User: The target is a DUF3783 domain-containing protein from Gemmiger, possibly a single domain of it: MKAHIVREPRCVLLWRVGADTPGYDALQRIARANKVQLRCVADGDLGALVGDLCAGRPAPDCAPLLAVPDTPALILSGMRHDNGELSAFLDTLKTAGFAVPVRCMVTPTNKSWTLAQLLMELAREHEAVTGKAEP

The starting design is a 90-residue minibinder: GEKENIVKVKVEYGDRGIEFEYNKKTDELDPPLFRYDPYEEDYEVEPIDEKKYKKVIRKILRIARRLNKNGYPIKIYFEDKGKVYYEEFQ

Predicted starting complex, target first:
């Protein structure tokens, strides 16, 4: 019997990151060199599953009217964490001058979330990192 | 060079995790990488030198405690120059 291996698509979903973002050209070159697909996502994608967006599957243009944050984010799929591949990719971006405040890995847990759910949770986590007040 | 001052930090609480790069020279944490599943690696570990890293540990624990609503143990790993250091906190 042949082993069945399922691999996540190699891509980065780009929330509020586009041609106007400083370092966008470097991001494109580095992604191409690493065979990583860049996929810009927009408000029309908020109801789509993260896993479907990473695979490039069509999603209904169905935006719930939710107050999601405009904080730029990279949602990174398919690069291996255990062998340093993901770290090397992020380090190369940083050295080339590209940075965003929020970055997350696509995992078995969150690939089944909608983009809206993921962005809302990332906003809570980002606030915990950047928040000023302590109880 | 400059990488000799970088400590890779992994923080885990339950099934959530955050990764930082900590610069020992500037005392700065880089922007986080958030993840949603536990780390699966087996590490050979030594204890973290808590006196040496007192300030950054306090900052990391503050962040993790804000997110750790269910009271899981907070596990902190430092990877520095190929060695892994570990400590567990409430």
């Amino acid at each position: 019997m042949k082993a069945h291996i399922v691999r996540e698509p190699r891509c980065v979903l780009l929330w509020r990151v586009g041609a106007d973002t400083p370092g966008y050209d470097a991001l494109q070159r580095i992604a191409r060199a690493n065979k990583v697909q860049l996929r810009c996502v927009a408000d029309g994608d908020l109801g789509a599953l993260v896993g479907d967006l990473c695979a490039g599957r069509p999603a209904p243009d169905c935006a719930p009217l939710l107050a999601v944050p405009d904080t730029p984010a990279l949602i990174l799929s398919g690069m291996r964490h255990d062998n340093g591949e993901l770290s090397a990719f992020l380090d190369t971006l940083k050295t080339a001058g590209f940075a965003v405040p929020v970055r997350c890995m696509v995992t078995p847990t969150n690939k089944s979330w909608t983009l809206a759910q993921l962005l809302m949770e990332l906003a809570r986590e980002h606030e915990a990192v950047t928040g000023k007040a302590e109880p | 060079g400059e990488k000799e001052n970088i400590v890779k930090v992994k923080v885990e609480y339950g099934d959530r995790g955050i990764e930082f790069e900590y610069n020992k020279k500037t005392d700065e944490l880089d922007p986080p990488l958030f993840r949603y599943d536990p780390y699966e690696e087996d590490y050979e570990v030594e204890p973290i030198d808590e006196k040496k890293y007192k300030k950054v540990i306090r900052k990391i624990l503050r962040i993790a405690r804000r997110l750790n609503k269910n009271g899981y143990p907070i596990k902190i790993y430092f990877e520095d120059k190929g060695k892994v250091y570990y400590e567990e906190f409430q």

Where do they meet?

Model: The binder's third strand pairs with the target strand running from Arg103 to Met105. The binder's following loop and first helix lie against the target helix that carries Glu121, Leu122, Glu125 and Val129, with the target's His81 and Thr107 in nearby loops. All structures and binding outcomes here are computed, not measured.

Each trial is compared with the reference, the best design so far. Residues discussed with numbers below 70 are the binder's, and higher ones are the target's.

User: What does L33D/I63L do, in the third strand and first helix?

Model: It is predicted to destabilize the complex greatly. Leu33 lay against the target's Arg103, Cys104 and Met105, and Ile63 against Val129, but the variant has no reliable docked position. Burying a charged aspartate could be costly, though the effects of the two replacements cannot be separated.

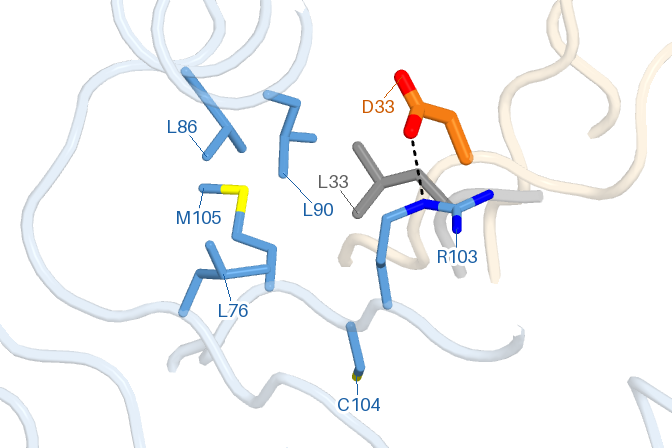
L33D near the target's Arg103, Cys104 and Met105, with the old side chain gray, the new one orange and target residues blue. Here and below, any dashes link polar atoms that lie close in one sampled model; the text counts only contacts that most of the models share.

User: And K8E, in the first strand?

Model: Predicted affinity is essentially unchanged. Lys8 only grazes the target's Ser87, and glutamate makes no lasting contact, so this charge reversal seems too peripheral to matter. The starting design remains the reference.

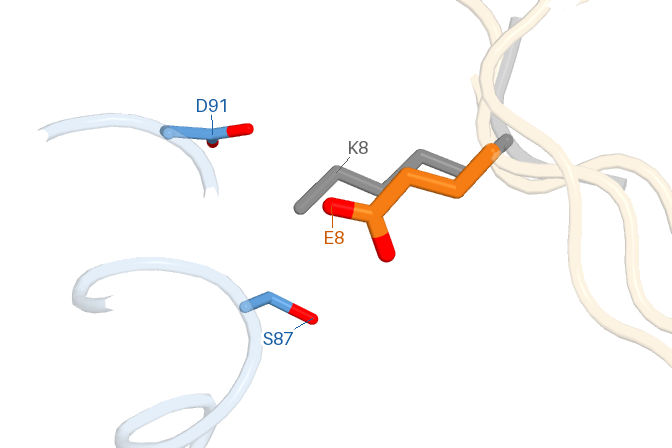
K8E beside the target's Ser87 and Asp91.

User: How does F34Y fare, in the third strand?

Model: It is predicted to strengthen binding. Phe34 forms backbone hydrogen bonds with the target's Arg103 and Met105 while its ring rests against Leu122, Glu125 and Val129. Tyrosine keeps all of that, adds contact with Val102, Cys104 and His126, and hydrogen-bonds to His126. The pocket appears to suit an aromatic ring with a polar tip. Tyr34 joins the reference.

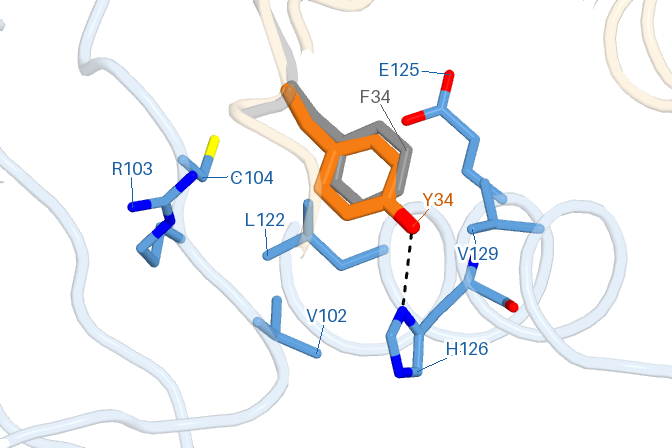
F34Y among the target's Val102, Leu122, His126 and Val129.

User: What about F20L, in the second strand?

Model: That variant scores below the reference. Phe20 touches the target's Val129, whereas leucine has no stable contact with the target. The smaller side chain probably falls short of this hydrophobic spot, and a new contact between Asp37 and Thr109 does not compensate. Phe20 stays.

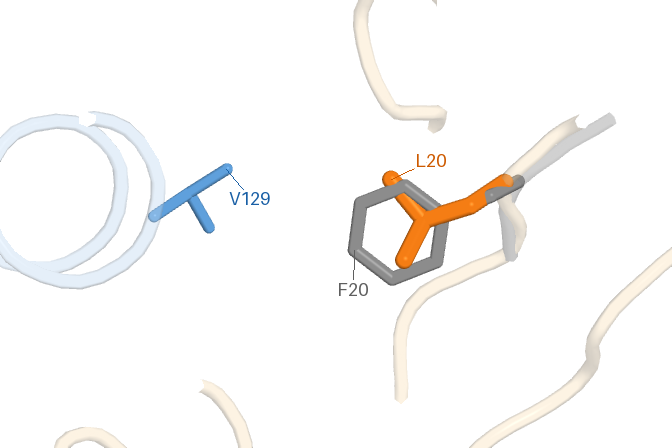
F20L next to the target's Val129.

User: What happens with Y39I, in the loop after the third strand?

Model: It scores level with the reference. Isoleucine gives up Tyr39's contact with the target's His81, and Leu33 loses touch with Leu90. Neither contact seems important, and the replacement is not kept.

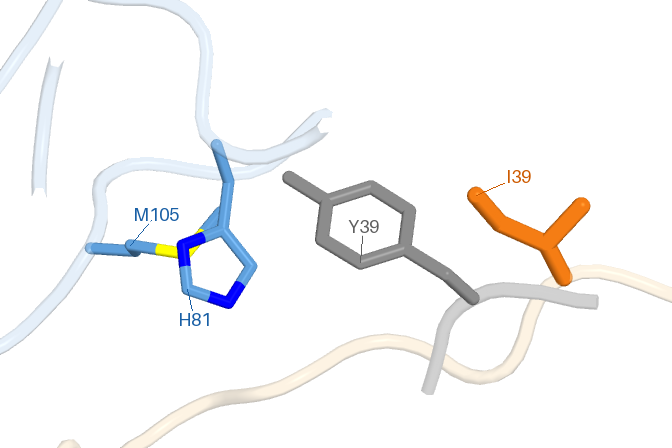
Y39I near the target's His81 and Met105.

User: Back in the third strand, what does Y34K do?

Model: By the model, it is far less likely to bind. Lysine preserves the backbone pairing and forms a salt bridge with the target's Glu125, but loses Val102, Val129 and the hydrogen bond to His126. Phe20 also comes off Val129. A salt bridge is apparently a poor trade for a ring that fills the pocket.

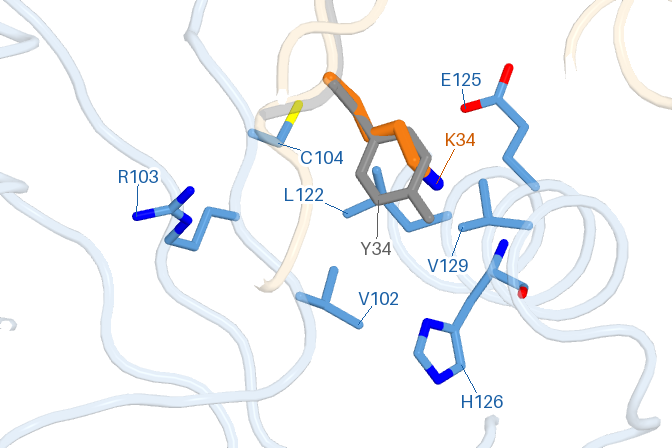
Y34K with the target's Val102, Glu125, His126 and Val129.

User: And L33A/D37L, spanning that strand and the loop?

Model: Predicted affinity is much lower. Leu33 covers the target's Leu90 and its strand from Arg103 to Met105, while alanine only brushes Arg103. Leucine at 37 cannot make aspartate's side-chain hydrogen bonds to Thr107 and Thr109. Either loss could contribute, and neither replacement is kept.

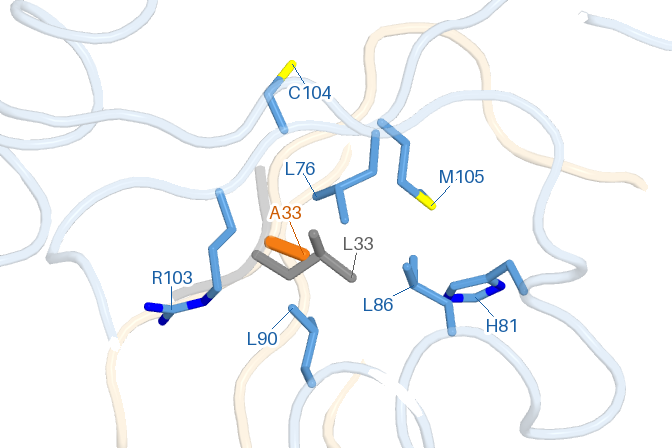
L33A facing the target's Leu90, Arg103, Cys104 and Met105.

User: What does R35M do, at the start of the loop?

Model: It is predicted to stabilize the complex. Arg35 lies against the target's Met105. Methionine instead reaches Cys104, Trp113, Leu118, Glu121 and Leu122, and its backbone hydrogen-bonds to Glu125. The loop rearranges, with Tyr36 leaving Trp113 for His81 and Tyr39 meeting Asp82. Removing the positive side chain may let position 35 settle into this groove. Met35 is carried forward.

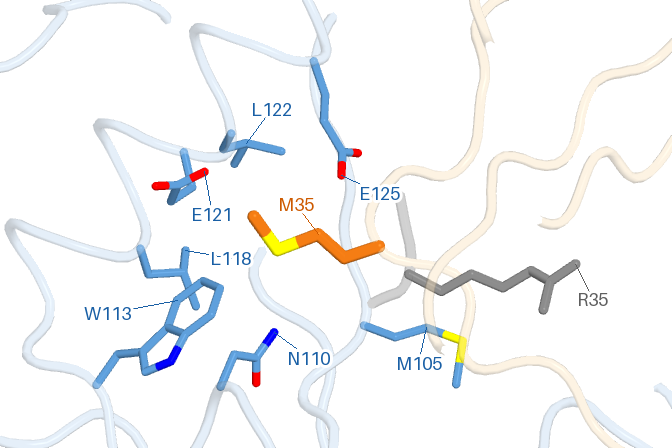
R35M by the target's Trp113, Leu118, Leu122 and Glu125.

User: How does M35E/D37E compare, both in that loop?

Model: The pair scores above the reference. Glu35 retains contact with the target's Cys104 and Glu125 but gives up methionine's reach to Trp113, Leu118 and Leu122. Glu37 touches Pro108 as well as the Thr107 that aspartate reached. The contacts do not explain the gain, especially as Glu35 sits near the like charges of Glu121 and Glu125. Both replacements enter the reference, with neither credited alone.

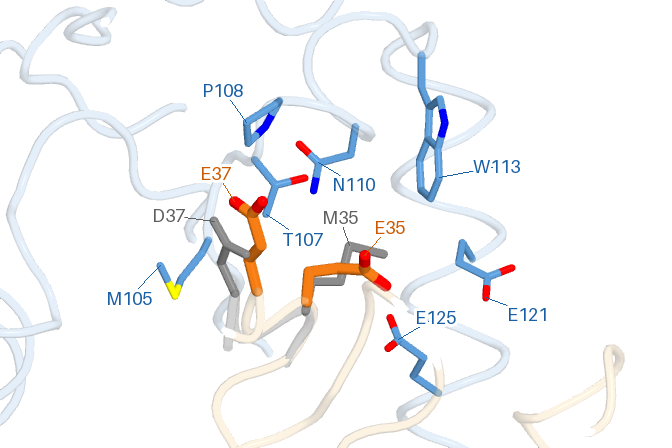
M35E/D37E near the target's Thr107, Pro108, Glu121 and Glu125.

User: Further along the loop, what about Y39W?

Model: Predicted binding holds steady. Tyr39 touches the target's Asp82, and tryptophan adds His81. With isoleucine also making little difference, this position looks tolerant. Tyr39 stays.

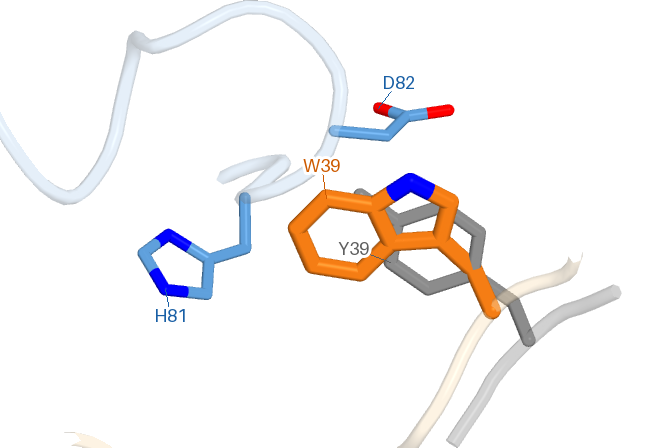
Y39W beside the target's His81 and Asp82.

User: And K59A, in the first helix?

Model: The variant is about as likely to bind as the reference, by the model. Lys59 only skims the target's Val129, so alanine presumably has little to lose. It is not adopted.

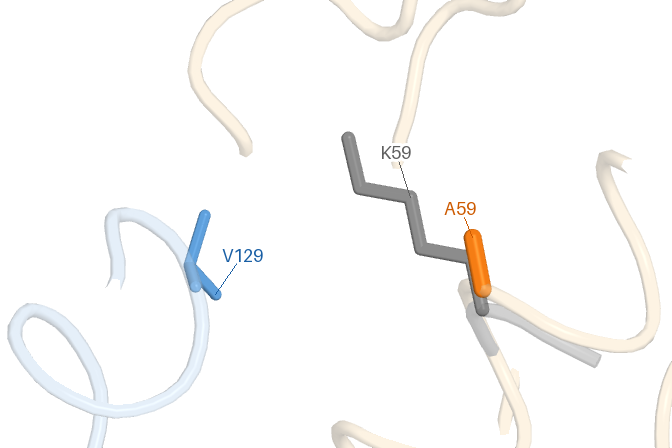
K59A near the target's Val129.

User: What does E35P do to the loop?

Model: It is predicted to weaken binding severely. Glu35 rests against the target's Cys104 and Glu125, but proline makes only glancing contacts in that area. Tyr34 also loses Cys104, and Arg16 no longer lies against Glu121. Proline restricts the backbone and lacks an amide hydrogen, which may distort the exit from the paired strand.

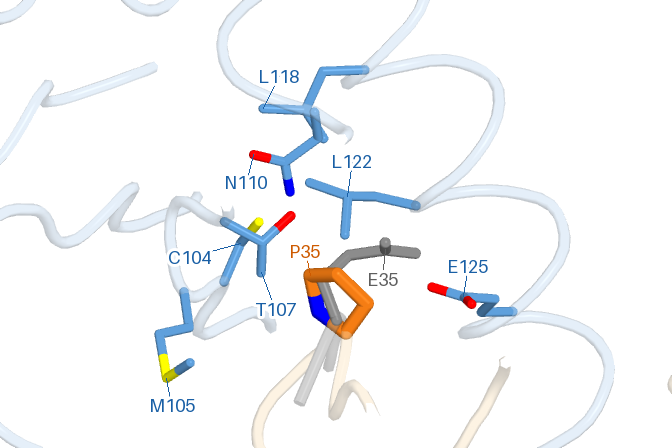
E35P with the target's Cys104, Met105 and Glu125.

User: How about E19Y, in the second strand?

Model: There is no real change in predicted affinity. Glu19 touches the target's His81 and hydrogen-bonds to it, while tyrosine keeps only the touch. That bond seems dispensable, or the ring makes up for it. The reference keeps Glu19.

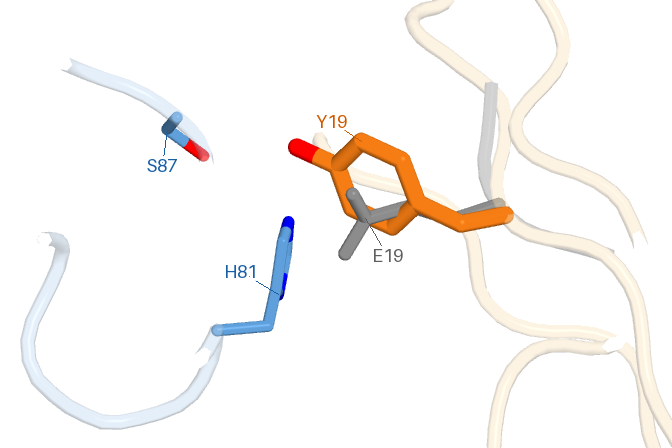
E19Y near the target's His81 and Ser87.

User: And E37A, in the loop?

Model: It scores about the same as the reference. Alanine still meets the target's Thr107 but no longer Pro108, and Glu19 loses its hydrogen bond to His81. Glu37's side chain thus appears to add little, hinting that position 35 matters more in the M35E/D37E pair. Alanine is not carried forward.

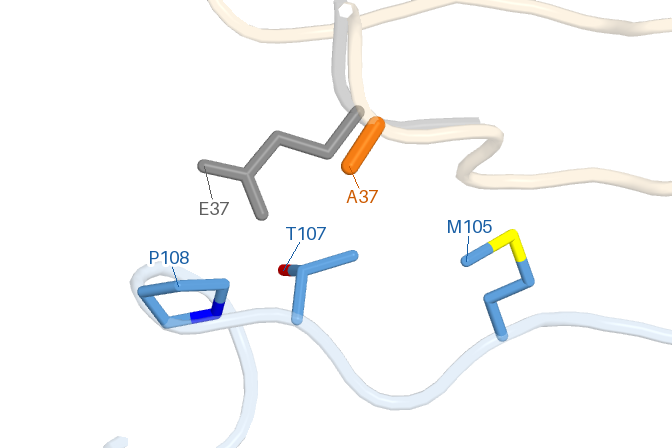
E37A beside the target's Thr107 and Pro108.

User: What comes of Y34H/E37K, in the strand and loop?

Model: Together they are predicted to destabilize the complex substantially. Histidine keeps the backbone pairing and hydrogen-bonds to the target's Glu125, but loses tyrosine's contacts with His126 and Val129. Lys37 touches Pro108 and no longer Thr107. The lost pocket contacts echo Y34K, although the charge reversal at 37 may share the blame.

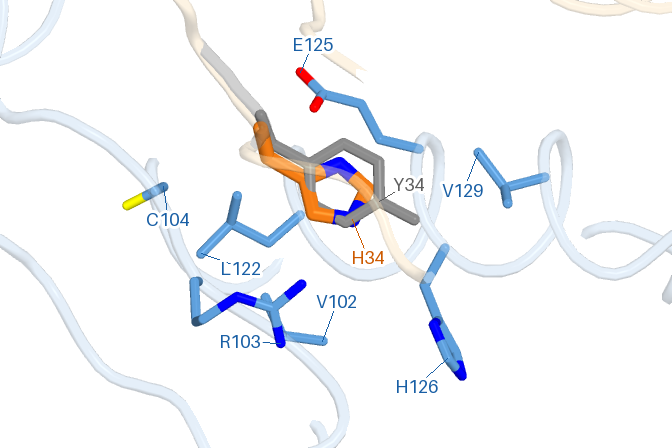
Y34H among the target's Val102, Glu125, His126 and Val129.

User: What does L33F do, in the third strand?

Model: Predicted affinity is lower. Leucine lies along the target's Arg103, Cys104 and Met105. Phenylalanine keeps Met105 but turns toward His81, Leu86 and Leu90. Next door, Tyr34 loses Cys104 and its backbone hydrogen bond with Met105, so the bulkier ring may pry the paired strands apart. Leu33 stays.

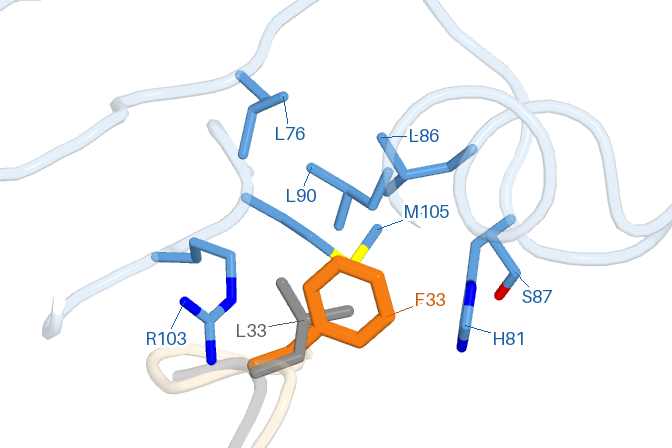
L33F with the target's His81, Leu86, Leu90 and Met105.

User: And I63V, in the first helix?

Model: It is predicted neither to strengthen nor to weaken binding appreciably. Valine touches the target's Ala128 and Val129 just as isoleucine does, so the shorter branched side chain seems sufficient. Small contact shifts around binder residues 30 to 32 bring no net gain, and Ile63 remains.

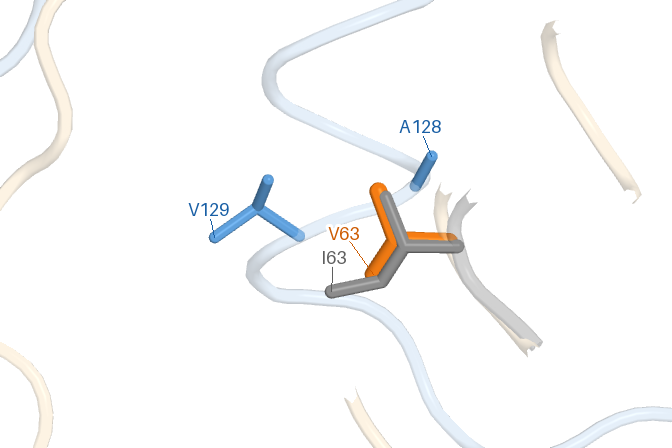
I63V against the target's Ala128 and Val129.

User: How does E35K fare, in the loop?

Model: It scores far below the reference. Lysine leaves the target's Cys104 and Glu125 for Met105, while Tyr36 moves from His81 to Asn110. One might expect attraction to the nearby glutamates, but no salt bridge appears. Lysine sits much as Arg35 did, suggesting that a long positive side chain here favors a poorer loop arrangement.

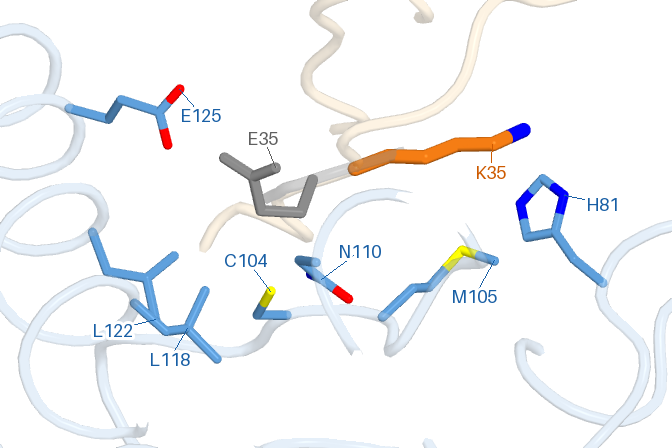
E35K near the target's Cys104, Met105 and Glu125.

User: What about Y36W, one residue along?

Model: The model makes it less likely to bind. Tryptophan keeps tyrosine's contact with the target's His81 and adds Met105, so the contacts do not account for the drop. Tyr36 is retained.

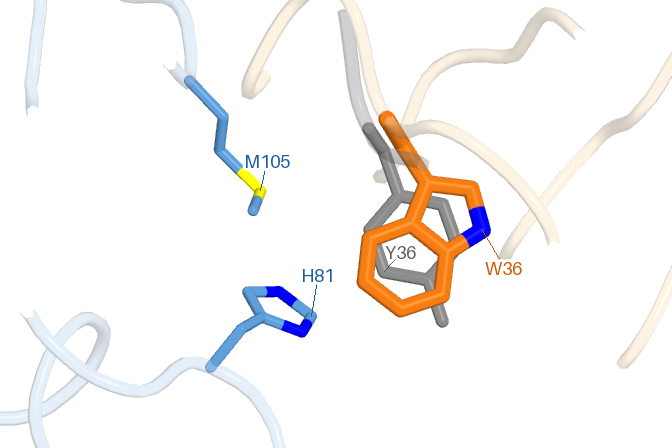
Y36W beside the target's His81 and Met105.

User: Which design comes out best overall?

Model: The one carrying F34Y/R35E/D37E relative to the start. Its predicted affinity is much higher than the starting design's, and its interface is modelled with confidence. Its sequence is: GEKENIVKVKVEYGDRGIEFEYNKKTDELDPPLYEYEPYEEDYEVEPIDEKKYKKVIRKILRIARRLNKNGYPIKIYFEDKGKVYYEEFQ

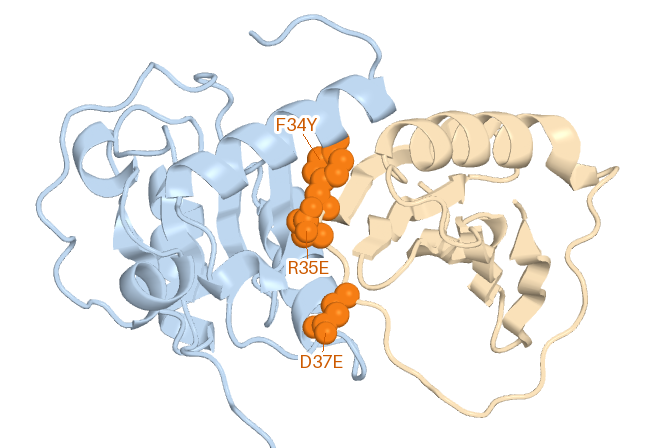
The final complex, with the target pale blue, the binder pale orange and side chains that differ from the start as orange spheres.

User: So what does this target want from a binder?

Model: The predictions favor a strand that pairs with the target's Arg103 to Met105, anchored by Tyr34. Its ring fills the pocket between Val102, Leu122 and Val129, and it hydrogen-bonds to His126. Beside it, they favor a medium-sized hydrophobic side chain, leucine, at 33. Phe20 supplies a ring against Val129, and isoleucine or valine at 63 covers Ala128 and Val129.

In the loop, they favor methionine over arginine at 35, and glutamate more still, at least in the design that also carries Glu37. Tyrosine is preferred to tryptophan at 36. Positions 8, 19, 39 and 59 tolerate the replacements tried, and 37 accepts alanine.

The predictions argue against lysine at 34, lysine or proline at 35, phenylalanine at 33 and leucine at 20. Aspartate or alanine at 33 and histidine at 34 are also suspect, though each appears only alongside another replacement. Nearby target glutamates are not reason enough to add a positive charge: preserving the strand pairing and the fit around Tyr34 appears to matter more.